Sequence changes in a minibinder for a Bbp16 family capsid cement protein

The target, a Bbp16 family capsid cement protein from Sutterellaceae, or possibly one domain of it: MYDKQLVFFSEKSLTAAVTSDVIDMGTKLVTTGQKPLFLVITPTEDVAADTATVKFNLQSSDDNATFTTIATTGAITGAKFKKTIAIPLPVHSGRYLRVTTEVSTTAPTAGKATAYLFDKFTDPCVKLMEGVE

The starting design, a 69-residue minibinder: MSEVEKKLYKVLKKIGFSDEEVDAVIAKAKKDEGEYYEEFLAILVVEGKKNIDDPDSAFKRGIKNWIKT

This is the structural model for those sequences.
């Protein structure tokens, strides 16, 4: 299995609430002492209007039926959602993962994002450590 | 303290985390990340630098939530 199976959605419209397809990790995740996982969310089309908001929630489930939120961005305004967001996952989660969105009462009229899991950043982290000051 | 820990402190303080919150990040990472500890901190430094100018970023909120798990 390789990294593109960890994509919740790609270039997905943010104009209404979204529930992604479920990623089946195959087992409950216990990442204590393992590669850390990050939820990565990248804007692929600017959100309009600037005051509309989108909230991204990573959810997990043991049975693929009842999901709980284990990480969230909180509500992000269109004005602020211009760059990639990365947030770490808890070391414990269920087998099934998905991402949901919530939109403000007056929903965005435009905007798209890609959301995925990433298990570490390589080359940039190495260069950063070498250049620590 | 290691160089990556010092850098993380500097970055998170600039973002607006309290000393206690930065201590909690480091403590949880030491507990949870094992041999990936330094890589994890380096990732947080890289991602944190992207958010220095935003006092209410999704990164900051994500880290505050993560500390509590």
């Amino acid at each position: 299995m390789y990294d593109k199976q960890l994509v919740f959605f790609s270039e997905k419209s943010l104009t209404a609430a979204v529930t992604s397809d479920v990623i089946d990790m195959g087992t409950k995740l216990v990442t204590t002492g393992q590669k850390p996982l990050f939820l990565v969310i990248t804007p692929t089309e600017d959100v309009a209007a600037d005051t509309a908001t989108v909230k991204f929630n990573l959810q997990s489930s043991d049975d693929n039926a009842t999901f709980t939120t284990i990480a969230t961005t909180g509500a992000i305004t269109g004005a602020k959602f211009k760059k990639t967001i990365a947030i770490p996952l808890p070391v414990h989660s269920g087998r099934y993962l998905r991402v949901t969105t919530e939109v403000s009462t007056t929903a965005p009229t435009a905007g798209k994002a890609t959301a995925y899991l990433f298990d570490k950043f390589t080359d940039p982290c190495v260069k950063l450590m070498e250049g620590v000051e | 303290m290691s160089e990556v820990e010092k850098k993380l402190y500097k970055v998170l303080k600039k973002i607006g985390f309290s000393d206690e919150e930065v201590d909690a990040v480091i403590a949880k990472a030491k507990k949870d990340e094992g041999e990936y500890y330094e890589e994890f901190l380096a990732i947080l430094v890289v991602e944190g630098k992207k958010n220095i100018d935003d006092p209410d970023s999704a990164f900051k909120r994500g880290i505050k939530n993560w500390i509590k798990t």

The site includes a nonpolar strand surface around target Phe38, Ile85 and Pro88. Target loops supply Thr31 to Pro36, Thr73 to Ile76, Leu89 to Val91 and Asp119 to Phe121, while a helical stretch presents Cys125, Leu128 and Met129. All structures and binding outcomes here are computed, not measured. Each variant is built on the running best and compared with it.

1. Q: Binder Lys7, in helix 1, grazes target Leu128, Gly131 and Val132, while Glu39, in helix 3, has no consistent partner. Would you expect K7I/E39K to help engagement? A: No, it is predicted to hinder engagement severely, and the starting design stays. No reliable pose emerges, and the loss of one charge cannot be separated from the reversal of the other.

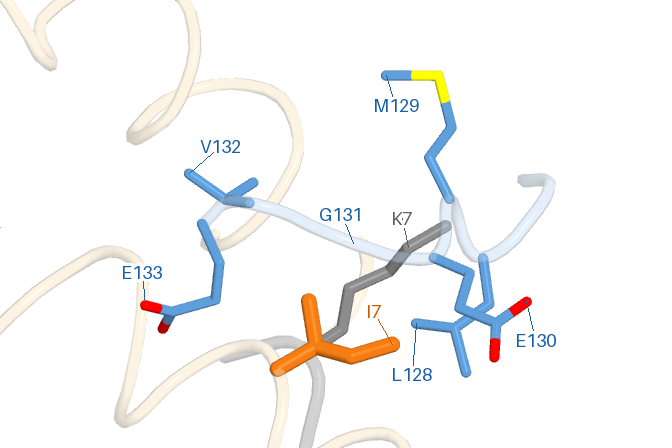
K7I near target Leu128 and Val132, with the old side chain gray, the new one orange and target residues blue. Dashes in these pictures mark polar contacts in a single prediction; the text counts only contacts that most of the models share.

2. Q: Binder Glu33, in helix 2, only brushes target Gly33, Gln34, Pro36 and Val91. How does binding shift, if at all, with E33Y? A: Predicted binding shifts sharply upward, and this becomes the running best. Tyr33 rests against target Pro36 and Val91 and hydrogen bonds to the Leu89 backbone, while binder Tyr36 gives up its contact with Pro36. Tyrosine probably suits this spot because its ring covers nonpolar surface and its hydroxyl reaches a polar backbone group.

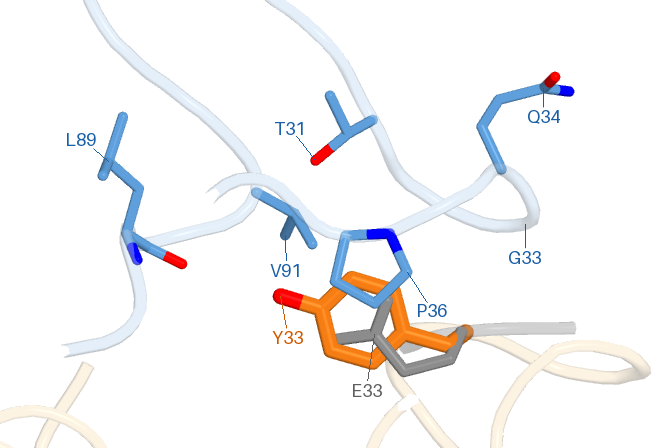
E33Y among target Pro36, Leu89 and Val91.

3. Q: Binder Asn51, in helix 3, makes glancing contact with target Lys83. If we introduce N51I, should we expect improvement? A: No, expect a steep decline, so Asn51 stays. The binder has no dependable placement, which so faint a contact does not explain. One possibility is that this position needs a polar side chain.

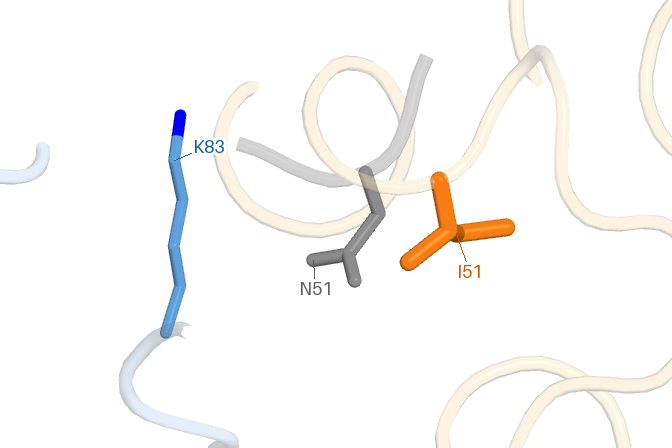
N51I beside target Lys83.

4. Q: Binder Tyr33 meets target Pro36, Leu89 and Val91. Binder Tyr36, in a loop, lies along target Gly33 to Lys35, and binder Glu39 now touches target Phe121. Is Y33M/Y36S/E39F likely to make the binder stickier? A: No, it is predicted to be far less sticky and is set aside. The pose is uncertain. Removing both rings from the target's loops may be costly, but no single change can be blamed.

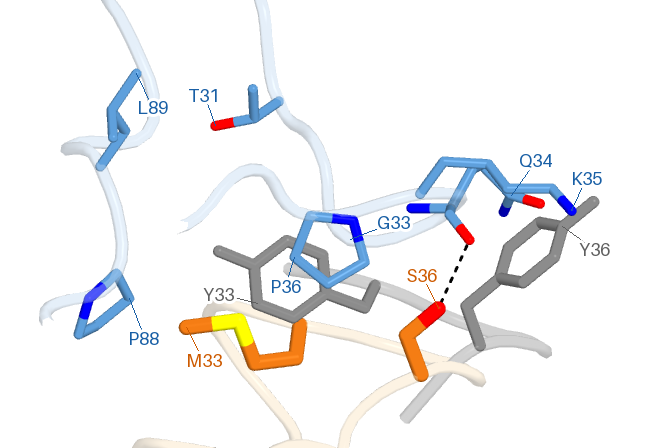
Y33M/Y36S with target Gly33, Gln34, Lys35 and Pro36.

5. Q: In binder helix 4, Ala58 nestles against target Thr73, Ile76 and Ile85, and Trp66 lies on target Pro88. Would you expect A58W/W66L to help engagement? A: No, modelled engagement is much poorer, and neither change is kept. No convincing complex forms. Tryptophan may overfill the alanine's space, leucine may cover the proline less well, or both.

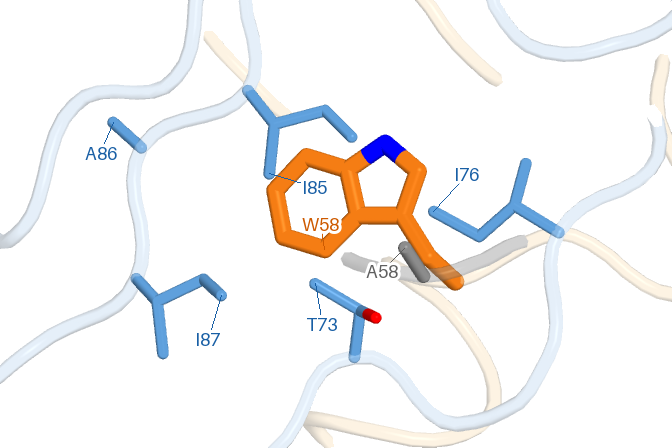
A58W with target Thr73, Ile76 and Ile85.

6. Q: Binder Val4, in helix 1, has no lasting target contact. Binder Tyr33 bonds to the target's Leu89 backbone beside Pro36 and Val91, and binder Glu39 meets target Phe121. How does binding shift with V4A/Y33F/E39R? A: It shifts far downward in the prediction, and the running best stands. The pose is unresolved. Phenylalanine lacks the bonding hydroxyl and arginine reverses a charge, but neither effect is isolated from V4A or from the other.

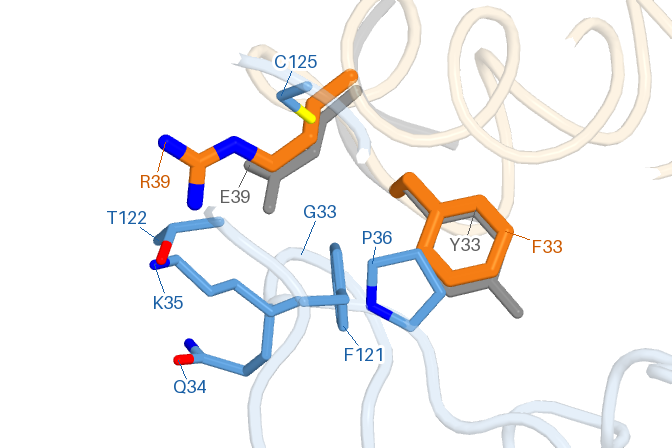
Y33F/E39R laid onto the earlier design's pose, near target Lys35, Pro36 and Phe121.

7. Q: Binder Leu44, in helix 3, leans on target Phe38. If we introduce L44Y, should the binder improve? A: No, a large decline is expected, so leucine remains. There is no trustworthy pose to inspect. A longer, rigid side chain with a polar tip may fit poorly where leucine meets the target's ring.

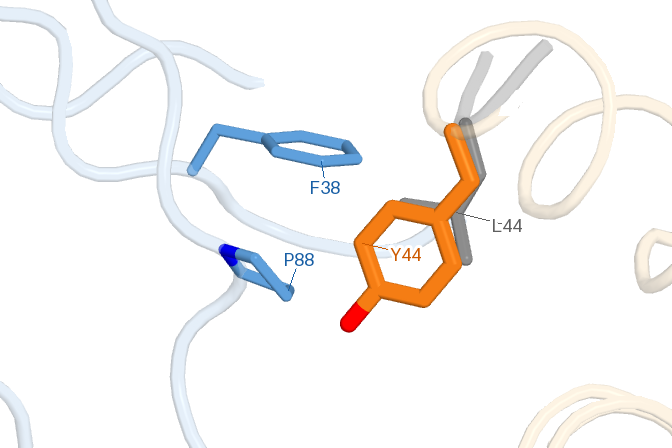
L44Y near target Phe38 and Pro88.

8. Q: Binder Lys7 touches target Val132, and binder Asn51 skims target Lys83. Asp32, in binder helix 2, contacts target Val91 and bonds backbone to backbone with target Gly33. Is K7W/D32M/N51Q likely to make the binder stickier? A: No, it is computed to be much less sticky and is dropped. It finds no clear pose. Trading charged residues for bulky nonpolar ones may be responsible, though the individual effects are unknown.

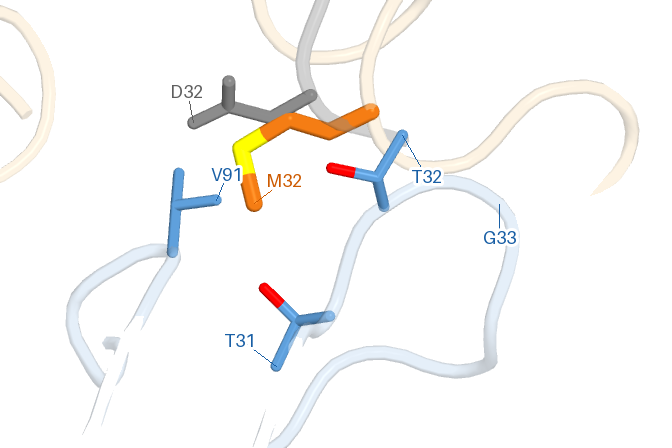
D32M with target Thr31, Gly33 and Val91.

9. Q: Binder Ile43, in helix 3, sits against target Phe38 and Phe121. Would you expect I43A to help engagement? A: No, it is predicted to hinder engagement and is not kept. Ala43 still reaches both rings, and binder Glu47 gains a hydrogen bond to the target's Ala86 backbone. However, binder Leu44 loses target Phe38, and binder Glu3 loses target Val132. A methyl group probably fills this aromatic patch too sparsely.

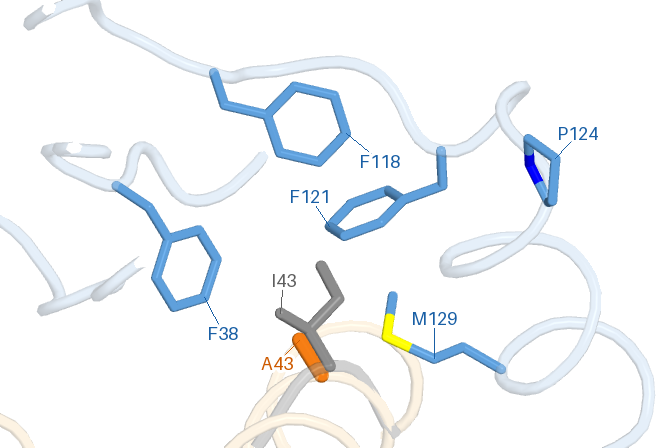
I43A with target Phe38 and Phe121.

10. Q: Binder Val4 lacks a regular partner, binder Asp32 meets target Gly33 and Val91, and binder Ile43 meets target Phe38 and Phe121. How does binding shift with V4I/D32L/I43V? A: Predicted binding shifts upward, and all three changes enter the running best. Ile4 reaches target Leu128, and Leu32 adds target Thr31 to the existing contacts. Val43 keeps both rings and adds target Lys120 and Cys125. Binder Glu47 forms a salt bridge with Lys120, although binder Lys50 brings a like charge close to it. Binder Tyr33, Val46 and Ala58 lose target Val91, Leu128 and Ile76, respectively. Helix 3 may settle more snugly, but the credit belongs to the set.

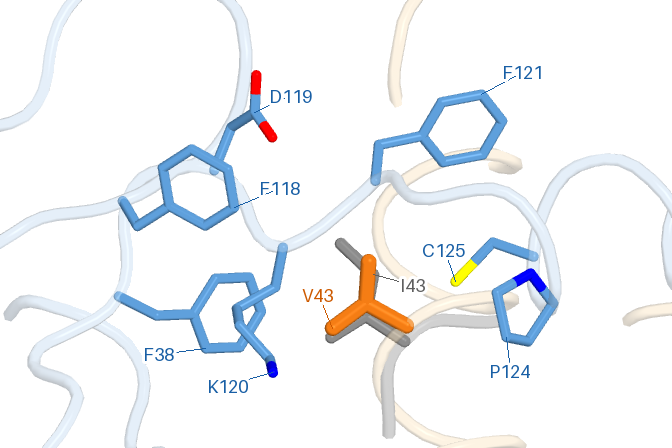
I43V among target Phe38, Lys120, Phe121 and Cys125.

11. Q: Binder Val43 is bordered by target Phe38, Lys120, Phe121 and Cys125. If we introduce V43Y, should we expect improvement? A: No, expect a marked decline, and valine stays. No reliable arrangement is found. Tyrosine is probably too large, which together with the alanine result suggests a space suited to a medium nonpolar side chain.

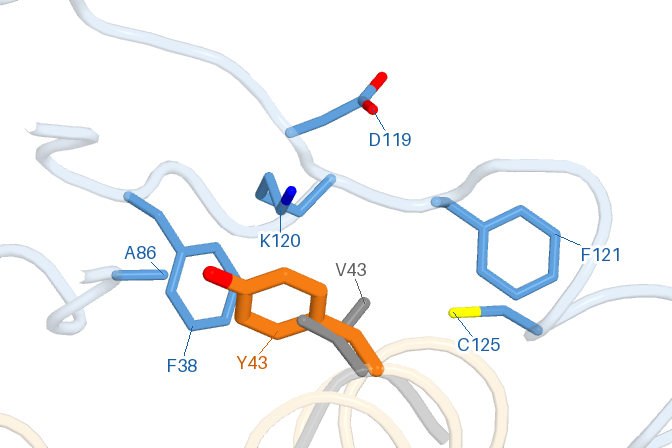
V43Y laid onto the earlier design's pose, with target Phe38, Lys120 and Phe121.

12. Q: In binder helix 3, Glu38 just reaches target Met129, and Leu44 rests on target Phe38. Is E38H/L44S likely to make the binder stickier? A: No, it is predicted to be far less sticky, and both changes are discarded. The binder's placement is uncertain. Serine would give up leucine's nonpolar packing, a plausible cause, although E38H may contribute.

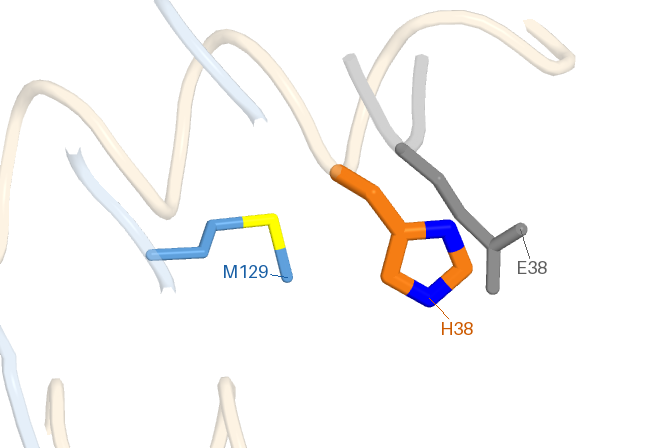
E38H beside target Met129.

13. Q: Binder Leu32 touches target Thr31 and Val91, and its backbone bonds to that of target Gly33. Would you expect L32K to help engagement? A: No, computed engagement falls greatly, so the running best is unchanged. No firm pose results. Since both aspartate and leucine are accommodated here, lysine's positive charge or greater length may be the difficulty.

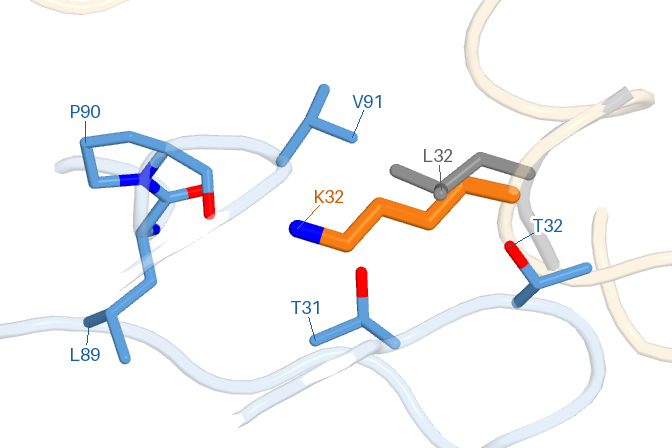
L32K laid onto the earlier design's pose, near target Thr31 and Val91.

14. Q: Binder Ala42, in helix 3, fits against target Cys125 and Met129, and the binder's last residue, Thr69, touches target Pro90. How does binding shift with A42W/T69I? A: Modelled binding shifts steeply downward, and the pair is left behind. The complex is poorly defined. Tryptophan could crowd the target's helix, but its effect is not separated from that of T69I.

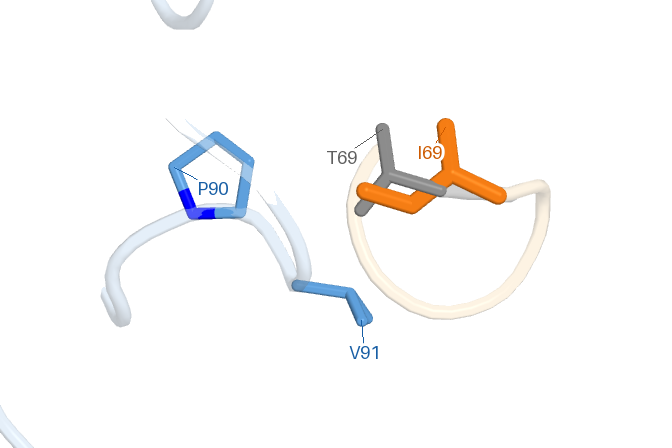
T69I laid onto the earlier design's pose, beside target Pro90 and Val91.

15. Q: Binder Lys7 now lies against target Leu128 and Val132. If we introduce K7I alone, should the binder improve? A: No, a large decline is predicted, and lysine is retained. Again no dependable pose appears, so this change might also account for variant 1. Lysine's flexible chain may reach these nonpolar partners while leaving its charge in water, which shorter, branched isoleucine cannot mimic.

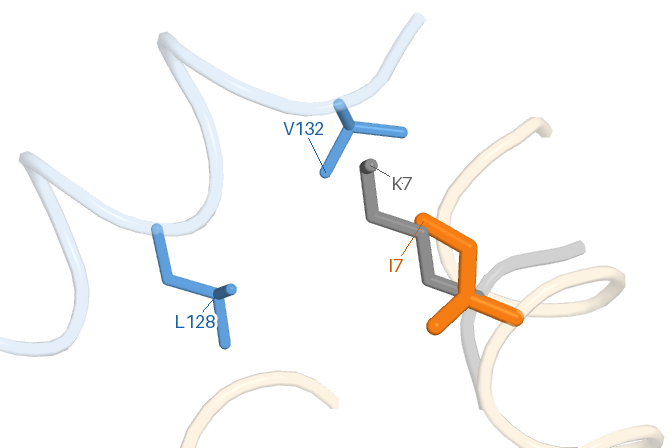
K7I with target Leu128 and Val132.

16. Q: Binder Leu32 contacts target Thr31, Gly33 and Val91, while Ile63, in binder helix 4, scarcely meets target Pro88. Is L32D/I63V likely to make the binder stickier? A: Yes, it is predicted to be much stickier and becomes the running best. The restored Asp32 keeps the Gly33 backbone bond and the Val91 contact, and Val63 settles onto Pro88. Binder Tyr33 regains target Val91 and bonds to the Leu89 backbone, and binder Ala58 recovers target Ile76. Binder Glu47 loses its packing against target Lys120 but keeps the salt bridge. The pair may seat helices 2 and 4 better, though neither change is tested alone.

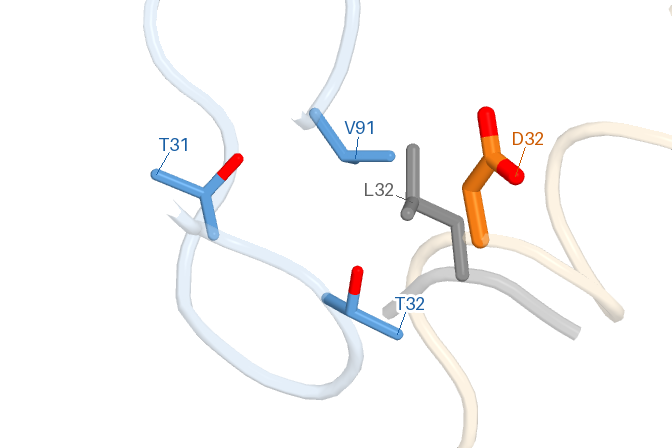
L32D near target Thr31, Thr32 and Val91.

17. Q: Binder Tyr33 covers target Pro36 and Val91 and bonds to the Leu89 backbone. Would you expect Y33H to help engagement? A: No, it is expected to hinder engagement greatly, so tyrosine stays. His33 retains Pro36 but loses Val91 and bonds to the target's Gln34 backbone instead. Binder Tyr36 loses Gln34, and binder Val63 loses target Pro88. The smaller, more polar ring probably cannot span the surface that tyrosine does.

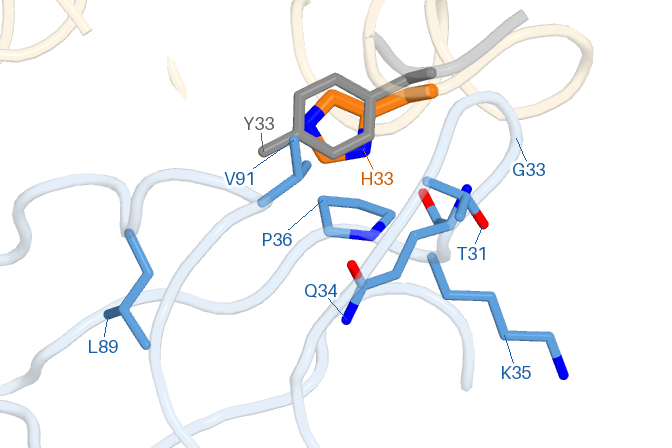
Y33H with target Gln34, Pro36, Leu89 and Val91.

The best design overall is variant 16, which differs from the start by V4I/E33Y/I43V/I63V. Its predicted binding is far better than the start's, and its interface is modelled with confidence.

Its sequence: MSEIEKKLYKVLKKIGFSDEEVDAVIAKAKKDYGEYYEEFLAVLVVEGKKNIDDPDSAFKRGVKNWIKT

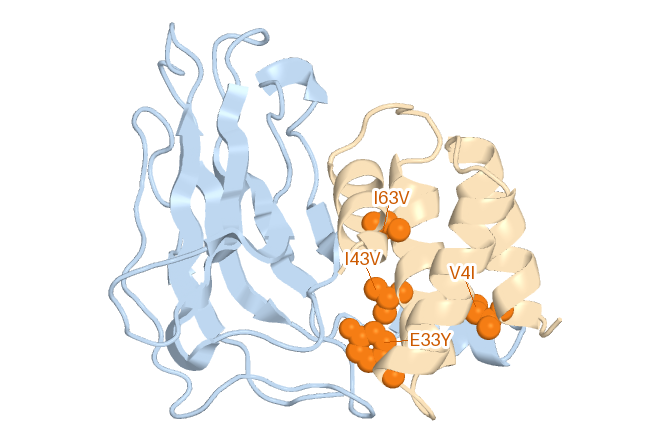
The whole final complex, with the target pale blue, the binder pale orange and the side chains that differ from the start as orange spheres.

The predictions favor tyrosine at binder position 33, where a ring covers target Pro36 and Val91 and a hydroxyl can reach the Leu89 backbone. This is the only gain traced to a single change. They also favor a closely fitted nonpolar face on helix 3, with binder Phe40, Val43 and Leu44 around target Phe38. Position 43 does best with a medium branched side chain, and position 44 with leucine. Binder Ile4 on target Leu128 and binder Val63 on target Pro88 are supported only as parts of combined changes.

Around this core, the favored binder keeps Lys7, Asp32, Tyr36, Asn51 and Trp66, with small alanines at 42 and 58. Its Glu39, Glu47 and Asp54 pair with target Lys35, Lys120 and Lys80, respectively, though none of these salt bridges is tested alone.

Single changes argue against alanine or tyrosine at binder position 43, tyrosine at 44, histidine or glutamate at 33, lysine at 32 and isoleucine at 7 or 51. Combined changes cast less certain doubt on tryptophan at 42 or 58 and positive charge at 39. Overall, the predictions favor side chains matched to the available space over added bulk or hydrophobicity.